# Reshaping a minibinder interface against a probable chorismate pyruvate-lyase

The surface this binder covers combines a loop rich in alanine and proline, a helical stretch with both nonpolar and acidic side chains, and a patch studded with arginines. It belongs to the probable chorismate pyruvate-lyase of Halorhodospira halophila. The binder is a 77-residue helical miniprotein that meets it with helices 1 and 3.

Target sequence: MREHAAWQPQAAAWRPGVAVVPGRPAPAVQRLLTERGSLTARLERLGPVRVHVLREAWQRPAPDEGVALELPVGRHAWLREVVLDCEGGPTIYARSIVPDRLLGPLARLPRLGERPLGRLLFSAADVQRGPLAVARLRGREPLVRWLRGHGLPSPAGGWARRSTLSVAGRRLLVTEVFFPEGVEGER

Starting binder: DEDVEETLEMIKEQIEYLEMLIGKIEDEEIASSLASAKDILKNISENTSDLEILEEVYLNLIVLTAMAHRDLRRQAQ

This is the structural model for those sequences.
Amino acid sequence: MREHAAWQPQAAAWRPGVAVVPGRPAPAVQRLLTERGSLTARLERLGPVRVHVLREAWQRPAPDEGVALELPVGRHAWLREVVLDCEGGPTIYARSIVPDRLLGPLARLPRLGERPLGRLLFSAADVQRGPLAVARLRGREPLVRWLRGHGLPSPAGGWARRSTLSVAGRRLLVTEVFFPEGVEGER
Amino acid sequence: DEDVEETLEMIKEQIEYLEMLIGKIEDEEIASSLASAKDILKNISENTSDLEILEEVYLNLIVLTAMAHRDLRRQAQ
């Protein structure tokens, strides 16, 4: 699993919007899926958010990620995977693929290793978000298997989104997974 | 065996979605190439219960779907 996951897409059945996906997300998840600003800032209104960096590497993206970014085959990019913890545990997994060499250094700054990348990106004056892709997570997707391999709660039954962002005319890909246990705060 | 059944369900759903996307592609050479690759994957999935093979089939269907989305984006421009 892990050997496959290093070069396998963290892939899911991406659809062009929630209306095209079987099932409906809970209202709170729907708001997260459609958030056009910083997810980190949104979560911070509810309480402290901690960022745990799972992995950073200069490597080839997964094939479906390369296609989504329209990158030449074999092109390297800066990969960064984090988990955003709110009170009660992991809430969001985020993965960014940054081909641009200028943006790569922002992701590698030591002080950013534990800071939400989304907050940094959305403070830039020239940030544009491309079309939203959404997936309902069932349990056998490569993305679900990858996350379980990290010892995270299963994201099965939850939702994921992915979109291209443009920062100062330079494109990157962001994938976020919303863990279903995130609604357990009311117990 | 339940894992195999779940994986086959996901494969079937992805094939149906990919078929719908291919039907929207106006370039006959691209549509035919994607359909041929999809048909190979479908045939493999119908002739095995080996979970590792089925998972590979699903992964390749996801990549073909990304390619179909890319081609449709280019077609709209």
């Amino acid at each position: 699993m892990r050997e496959h996951a290093a070069w396998q897409p963290q892939a899911a059945a991406w659809r062009p919007g929630v209306a095209v996906v079987p099932g409906r997300p809970a209202p709170a998840v729907q708001r997260l899926l459609t958030e056009r600003g910083s997810l980190t800032a949104r979560l911070e209104r509810l309480g402290p958010v901690r960022v745990h960096v799972l992995r950073e590497a200069w490597q080839r993206p997964a094939p479906d990620e390369g296609v989504a970014l329209e990158l030449p085959v074999g092109r390297h990019a800066w990969l960064r995977e984090v988990v955003l913890d709110c009170e009660g545990g992991p809430t969001i997994y985020a993965r960014s693929i940054v081909p641009d060499r200028l943006l790569g250094p922002l992701a590698r700054l030591p002080r950013l290793g534990e800071r939400p990348l989304g907050r940094l990106l959305f403070s830039a004056a020239d940030v544009q978000r491309g079309p939203l892709a959404v997936a309902r997570l069932r349990g056998r997707e490569p993305l679900v298997r990858w996350l379980r391999g990290h010892g995270l709660p299963s994201p099965a039954g939850g939702w994921a989104r992915r979109s291209t962002l443009s920062v100062a005319g330079r494109r990157l890909l962001v994938t976020e997974v919303f863990f279903p246990e995130g609604v357990e705060g009311e117990r | 065996d339940e894992d195999v059944e779940e994986t086959l369900e996901m494969i079937k759903e992805q094939i149906e979605y990919l078929e719908m996307l291919i039907g929207k592609i106006e370039d006959e050479e691209i549509a035919s190439s994607l359909a041929s690759a999809k048909d190979i994957l479908k045939n493999i999935s119908e002739n095995t219960s080996d979970l590792e093979i089925l998972e590979e089939v699903y992964l390749n269907l996801i990549v073909l779907t990304a390619m179909a989305h890319r081609d449709l984006r280019r077609q709209a421009q």

All structures and binding effects here come from computation, not from experiment.

On the binder's helix 1, Met10 rests against the target's Arg140 and Glu141, Glu13 pairs with Arg138, and Gln14 and Tyr17 meet Arg15. Binder helix 3 runs from Glu55, which pairs with the target's Arg140 and Arg145, through a mostly nonpolar middle, to arginines beside the target's Glu70. Each step makes one or more swaps in the current lead, meaning the best design so far, and is compared with it.

## 1. I62S

I62S is predicted to improve binding by a large margin. In the middle of helix 3, Ile62 lies against the target's Ala11, Ala12, Ala13 and Asp64, whereas the smaller serine only grazes that area. Meanwhile, binder Tyr58 gains a hydrogen bond to the backbone of target Ala13, and binder Leu59 reaches target Pro142.

Since serine contributes so little contact itself, the likely benefit is that, with these neighbours, removing bulk lets the helix settle differently. This design becomes the current lead.

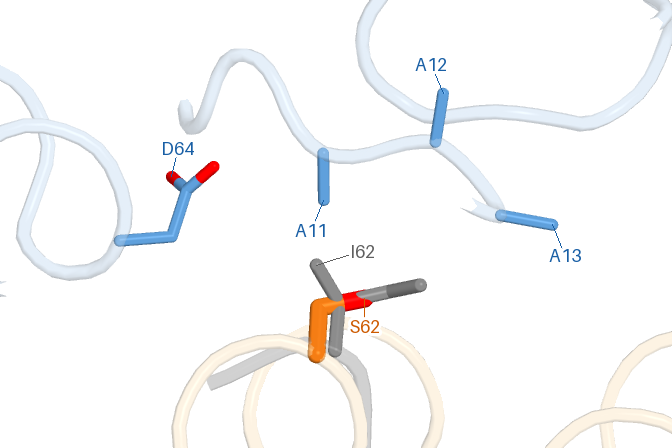
I62S beside target Ala11, Ala12, Ala13 and Asp64, with the old side chain in gray, the new one in orange and target residues in blue. Throughout, dashed lines are the polar contacts of just the one model drawn; the text follows the consensus of the predictions, so the two can differ.

## 2. M10D and L59A

With M10D and L59A together, predicted binding is reduced. In the lead, Met10 lies along the target's Arg138, Arg140 and Glu141. Aspartate forms a salt bridge with Arg138 but also puts a negative charge near Glu141. On helix 3, shortening Leu59 to alanine trades target Pro9 and Pro142 for Trp7.

Charge repulsion and lost nonpolar surface are both plausible costs, though this step cannot divide the blame. Neither swap is kept.

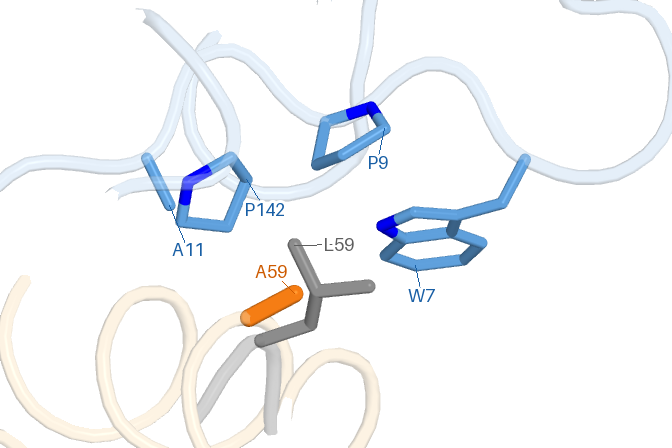
The L59A swap with target Trp7, Pro9, Ala11 and Pro142.

## 3. L59Y

L59Y is predicted to be deleterious. Tyrosine retains leucine's contacts with the target's Pro9 and Pro142, adds Ala11 and Pro63, and forms a hydrogen bond to Asp64. Over on helix 1, however, binder Gln14 loses its hydrogen bond to target Arg15.

Fitting the larger ring into this particular lead may disturb the binder elsewhere, so richer local contacts need not mean a better interface. Leu59 stays.

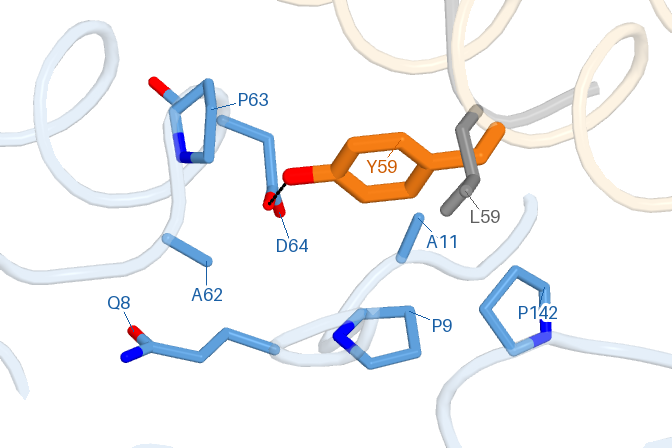
L59Y among target residues including Pro9, Ala11, Pro63, Asp64 and Pro142.

## 4. Y58H and R73N

Combining Y58H with R73N is predicted to impair binding severely. In the current lead, Tyr58 contacts the target's Ala11 and Pro142 and bonds to the Ala13 backbone, while binder Arg73 forms a salt bridge with target Glu70.

The variant cannot be placed reliably on the target, so its new contacts are unknown. Histidine lacks tyrosine's reach and asparagine lacks arginine's charge, and either loss could matter. Both swaps are dropped.

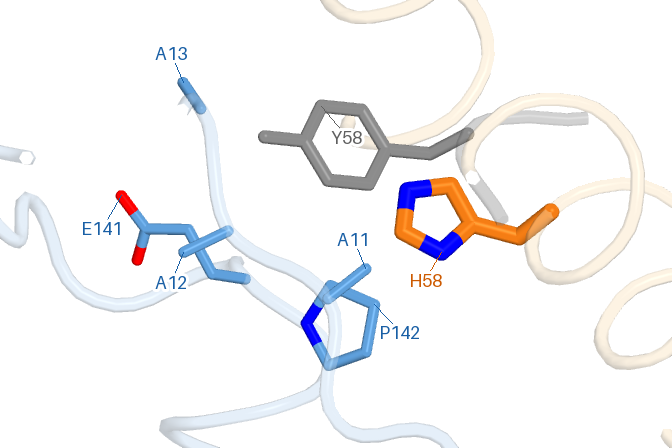
Y58H shown with target Ala11, Ala12, Ala13, Glu141 and Pro142.

## 5. E13Y

Predicted binding is greatly reduced by E13Y. Glu13 on helix 1 forms a salt bridge with the target's Arg138, and with tyrosine there, no trustworthy arrangement of the complex emerges.

Because this is a single swap, the effect traces to position 13. The lost charge pairing is a reasonable explanation, although the bulk of the ring could contribute. The lead keeps Glu13.

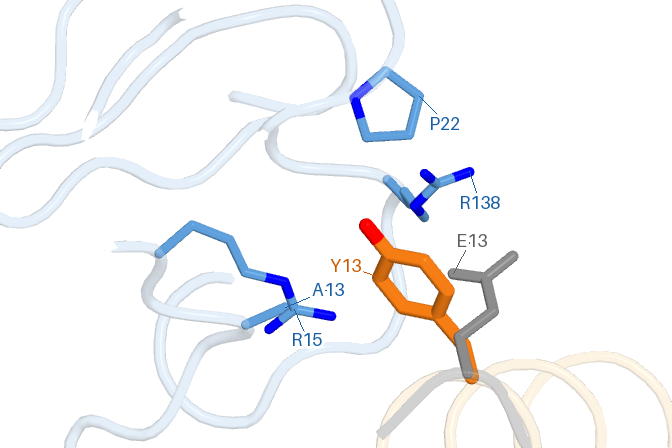
E13Y with target Ala13, Arg15, Pro22 and Arg138.

## 6. V63N

V63N is predicted to impair binding. Binder Val63 sits against the target's Pro63 and Asp64, which asparagine hardly reaches. Binder Leu59 also loses touch with target Pro142. New hydrogen bonds from binder Thr7 to target Arg140, and from binder Arg73 to the target's Ala68 backbone, apparently do not compensate.

A polar amide is probably a poor substitute for a nonpolar group beside a proline ring. Valine is retained.

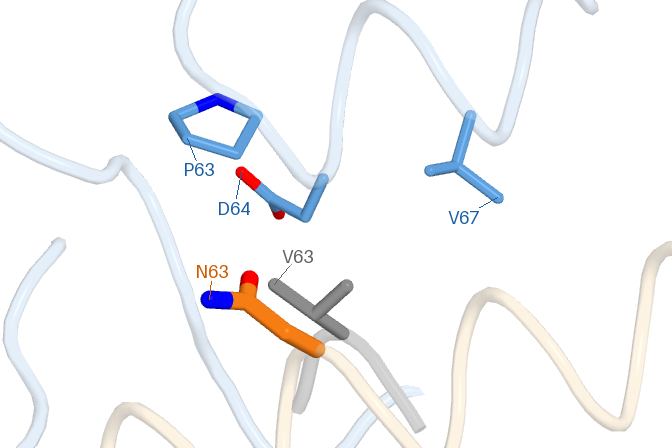
V63N next to target Pro63, Asp64 and Val67.

## 7. E9Q

E9Q leaves predicted binding essentially unchanged. Both glutamate and glutamine at this helix 1 position make only glancing contact with the target's Arg138, which suggests that the charge does little in this lead.

Elsewhere, binder Glu52 picks up target Met1, while binder Arg70 loses target Val67 and binder Arg73 loses its salt bridge to target Glu70. With no net gain, the swap is not carried forward.

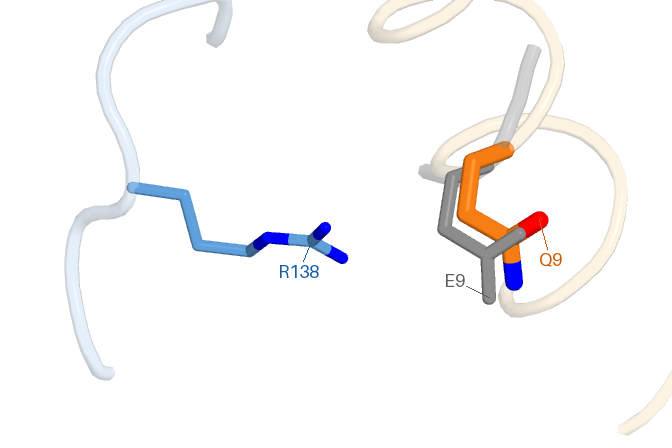
E9Q alongside target Arg138.

## 8. Q14E

Q14E is predicted to be slightly beneficial. The hydrogen bond from Gln14 to the target's Arg15 becomes a salt bridge, and binder Leu59 gains contact with target Trp7.

Glutamate has nearly the shape of glutamine, so it can add a complementary charge without needing more room. The gain may be small because the position already had a polar partner. The variant, carrying Glu14 and Ser62, is now the current lead.

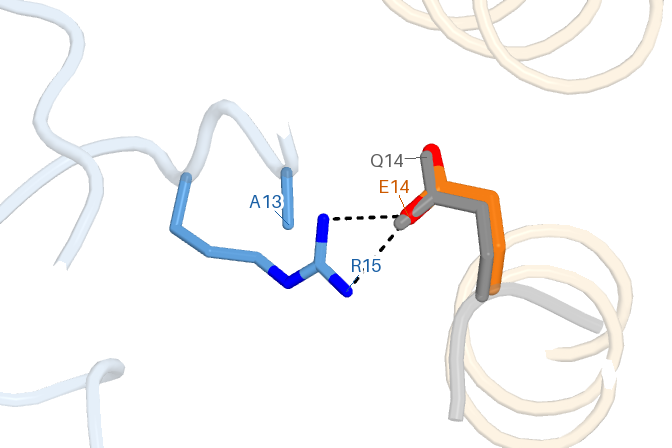
Q14E with target Ala13 and Arg15.

## 9. V63Y

V63Y is predicted to be neutral. Valine contacts the target's Pro63 and Asp64, while tyrosine contacts Pro63 and Val67. Binder Glu6 gains a salt bridge to target Arg138, and binder Leu59 loses target Trp7.

Taken with step 6, this suggests that the position tolerates different sizes provided the side chain offers nonpolar surface to the target's proline. The lead is unchanged.

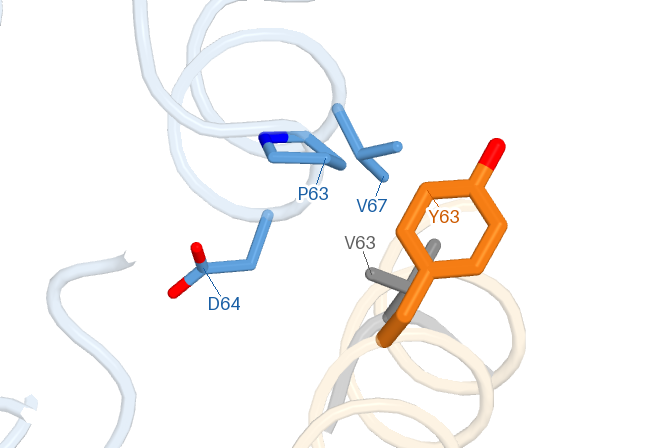
V63Y beside target Pro63, Asp64 and Val67.

## 10. M10D

On its own, M10D is predicted to be strongly deleterious. Methionine's contacts with the target's Arg140 and Glu141 give way to a salt bridge with Arg138 and a close approach to the like charge of Glu141. Binder Glu13 loses its bridge to Arg138 and binder Glu55 its bridge to Arg140, although binder Glu6 gains one to Arg140.

Aspartate seems to compete for an arginine that already has a partner, while giving up methionine's nonpolar cover. Nearby arginines do not make every position a good home for an acid. Met10 stays.

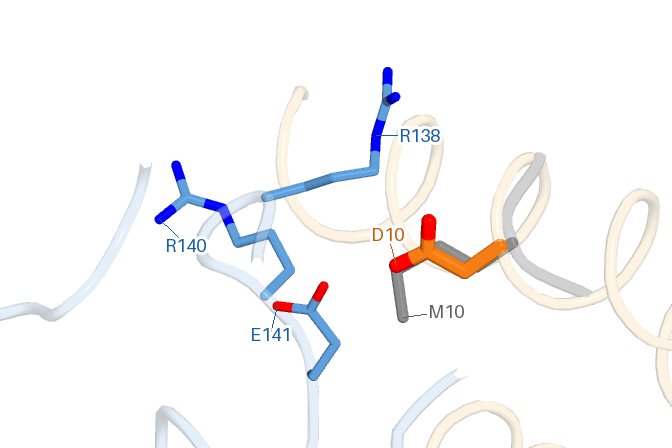
M10D with target Arg138, Arg140 and Glu141.

## 11. L59M

With L59M, predicted binding is about the same. Methionine keeps leucine's contacts with the target's Trp7 and Pro9 and extends to Pro142. Binder Glu6 and Glu55 gain salt bridges to target Arg138 and Arg2 respectively, but binder Arg73 moves close to the positive target Arg171.

These similarly sized nonpolar side chains appear to do much the same job, and the swap is not adopted.

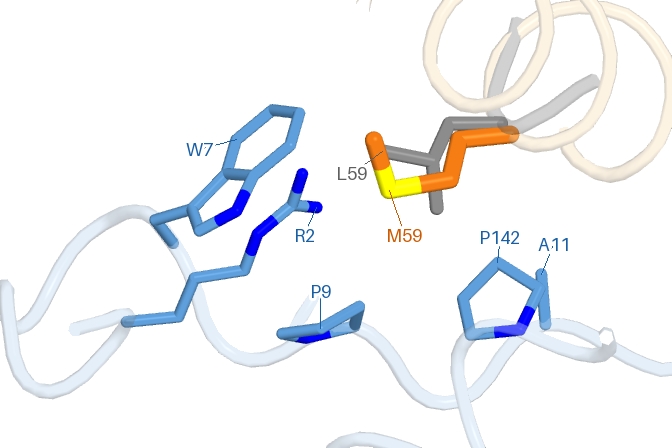
L59M with target Arg2, Trp7, Pro9, Ala11 and Pro142.

## 12. H69W

The predicted effect of H69W is neutral. His69, late in helix 3, only brushes the target's Trp14, whereas tryptophan lies against Arg15, Pro16 and Ala133. Binder Asp50 and Glu52 also pair with target Arg2.

Against that, binder Glu55 loses its bridge to target Arg140, and binder Leu59 leaves target Trp7 and Pro9. The gains and losses may simply cancel. His69 remains.

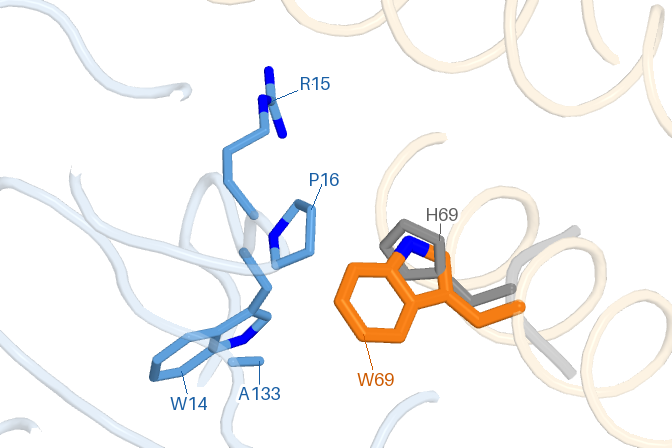
H69W near target Trp14, Arg15, Pro16 and Ala133.

## 13. L59Y and S62I

Predicted binding is improved when L59Y is paired with S62I. Where Leu59 touched the target's Trp7 and Pro9, Tyr59 lies against Ala11, Pro63 and Asp64, hydrogen bonding to both the backbone and the side chain of Asp64. The restored Ile62 turns serine's marginal contact into packing against target Ala11 and Ala12. Binder Tyr58 gives up its bond to the target's Ala13 backbone.

This is striking, since tyrosine was unfavorable in step 3 and removing isoleucine helped in step 1. Tyr59 and Ile62 may together support a different seating of helix 3. Glu14 is also new since step 3, however, so the cause is not isolated. Both swaps enter the current lead.

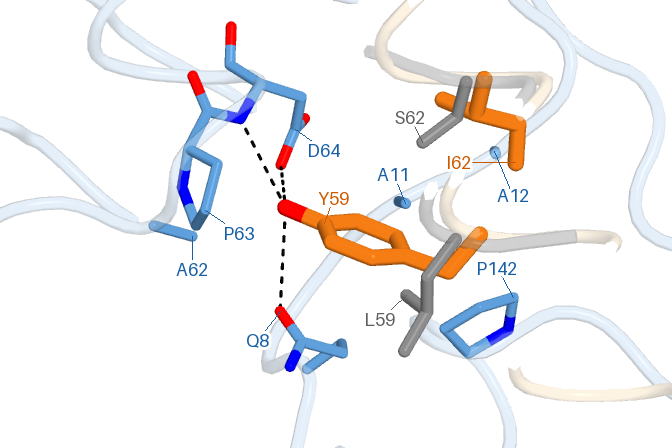
L59Y and S62I among target residues including Ala11, Ala12, Pro63 and Asp64.

## 14. E6W

E6W reduces predicted binding. Glu6, early in helix 1, rests against the target's Arg140. Tryptophan touches both Arg138 and Arg140, but binder Glu9 loses the salt bridge it makes with Arg138 in this lead.

An aromatic ring can lie favorably against arginine, yet here that probably does not repay removing an acid and disturbing a charge pair. The swap is discarded.

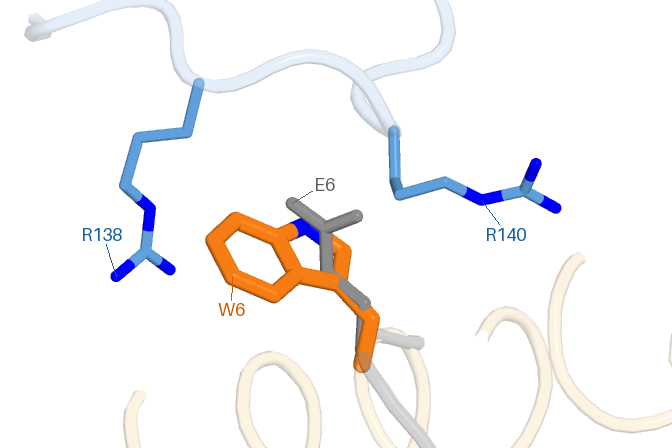
E6W with target Arg138 and Arg140.

## What this target wants from a binder

The best design overall comes from step 13. It differs from the start only by Q14E and L59Y, and its predicted binding is greatly improved, with a confidently modelled interface.

Final binder: DEDVEETLEMIKEEIEYLEMLIGKIEDEEIASSLASAKDILKNISENTSDLEILEEVYYNLIVLTAMAHRDLRRQAQ

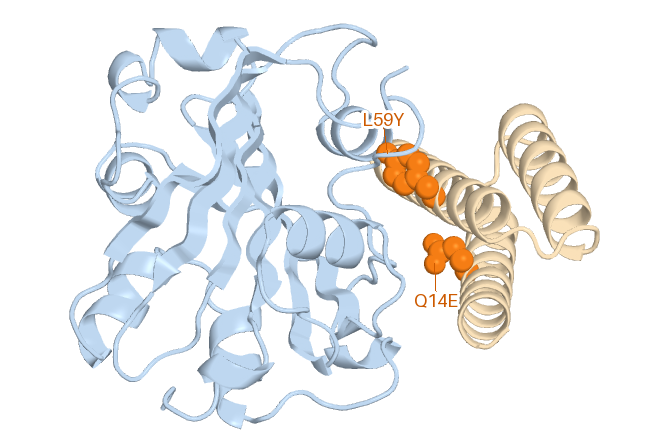
The final complex, with the target in pale blue, the binder in pale orange and side chains changed from the start as orange spheres.

On binder helix 1, the predictions favor acids facing the target's arginines: Glu13 for Arg138 and, more modestly, Glu14 for Arg15. Position 10 does better with nonpolar methionine, lying along target Arg140 and Glu141.

On helix 3, they favor a largely nonpolar middle between charged ends. Binder Tyr58 covers target Pro142, Tyr59 bonds to target Asp64, and Ile62 meets the target's alanine-rich loop, while position 63 accepts valine or tyrosine. At the ends, binder Glu55 pairs with target Arg140 and Arg145, and binder Arg73 and Arg74 with target Glu70, though no step tests these individually.

The predictions argue against aspartate at binder position 10, asparagine at 63, large aromatics replacing the acids at 6 and 13, and losing Tyr58 and Arg73 together. Positions 59 and 62 are best chosen as a pair: serine at 62 is favored alongside Leu59, but the best predicted design combines Tyr59 with Ile62.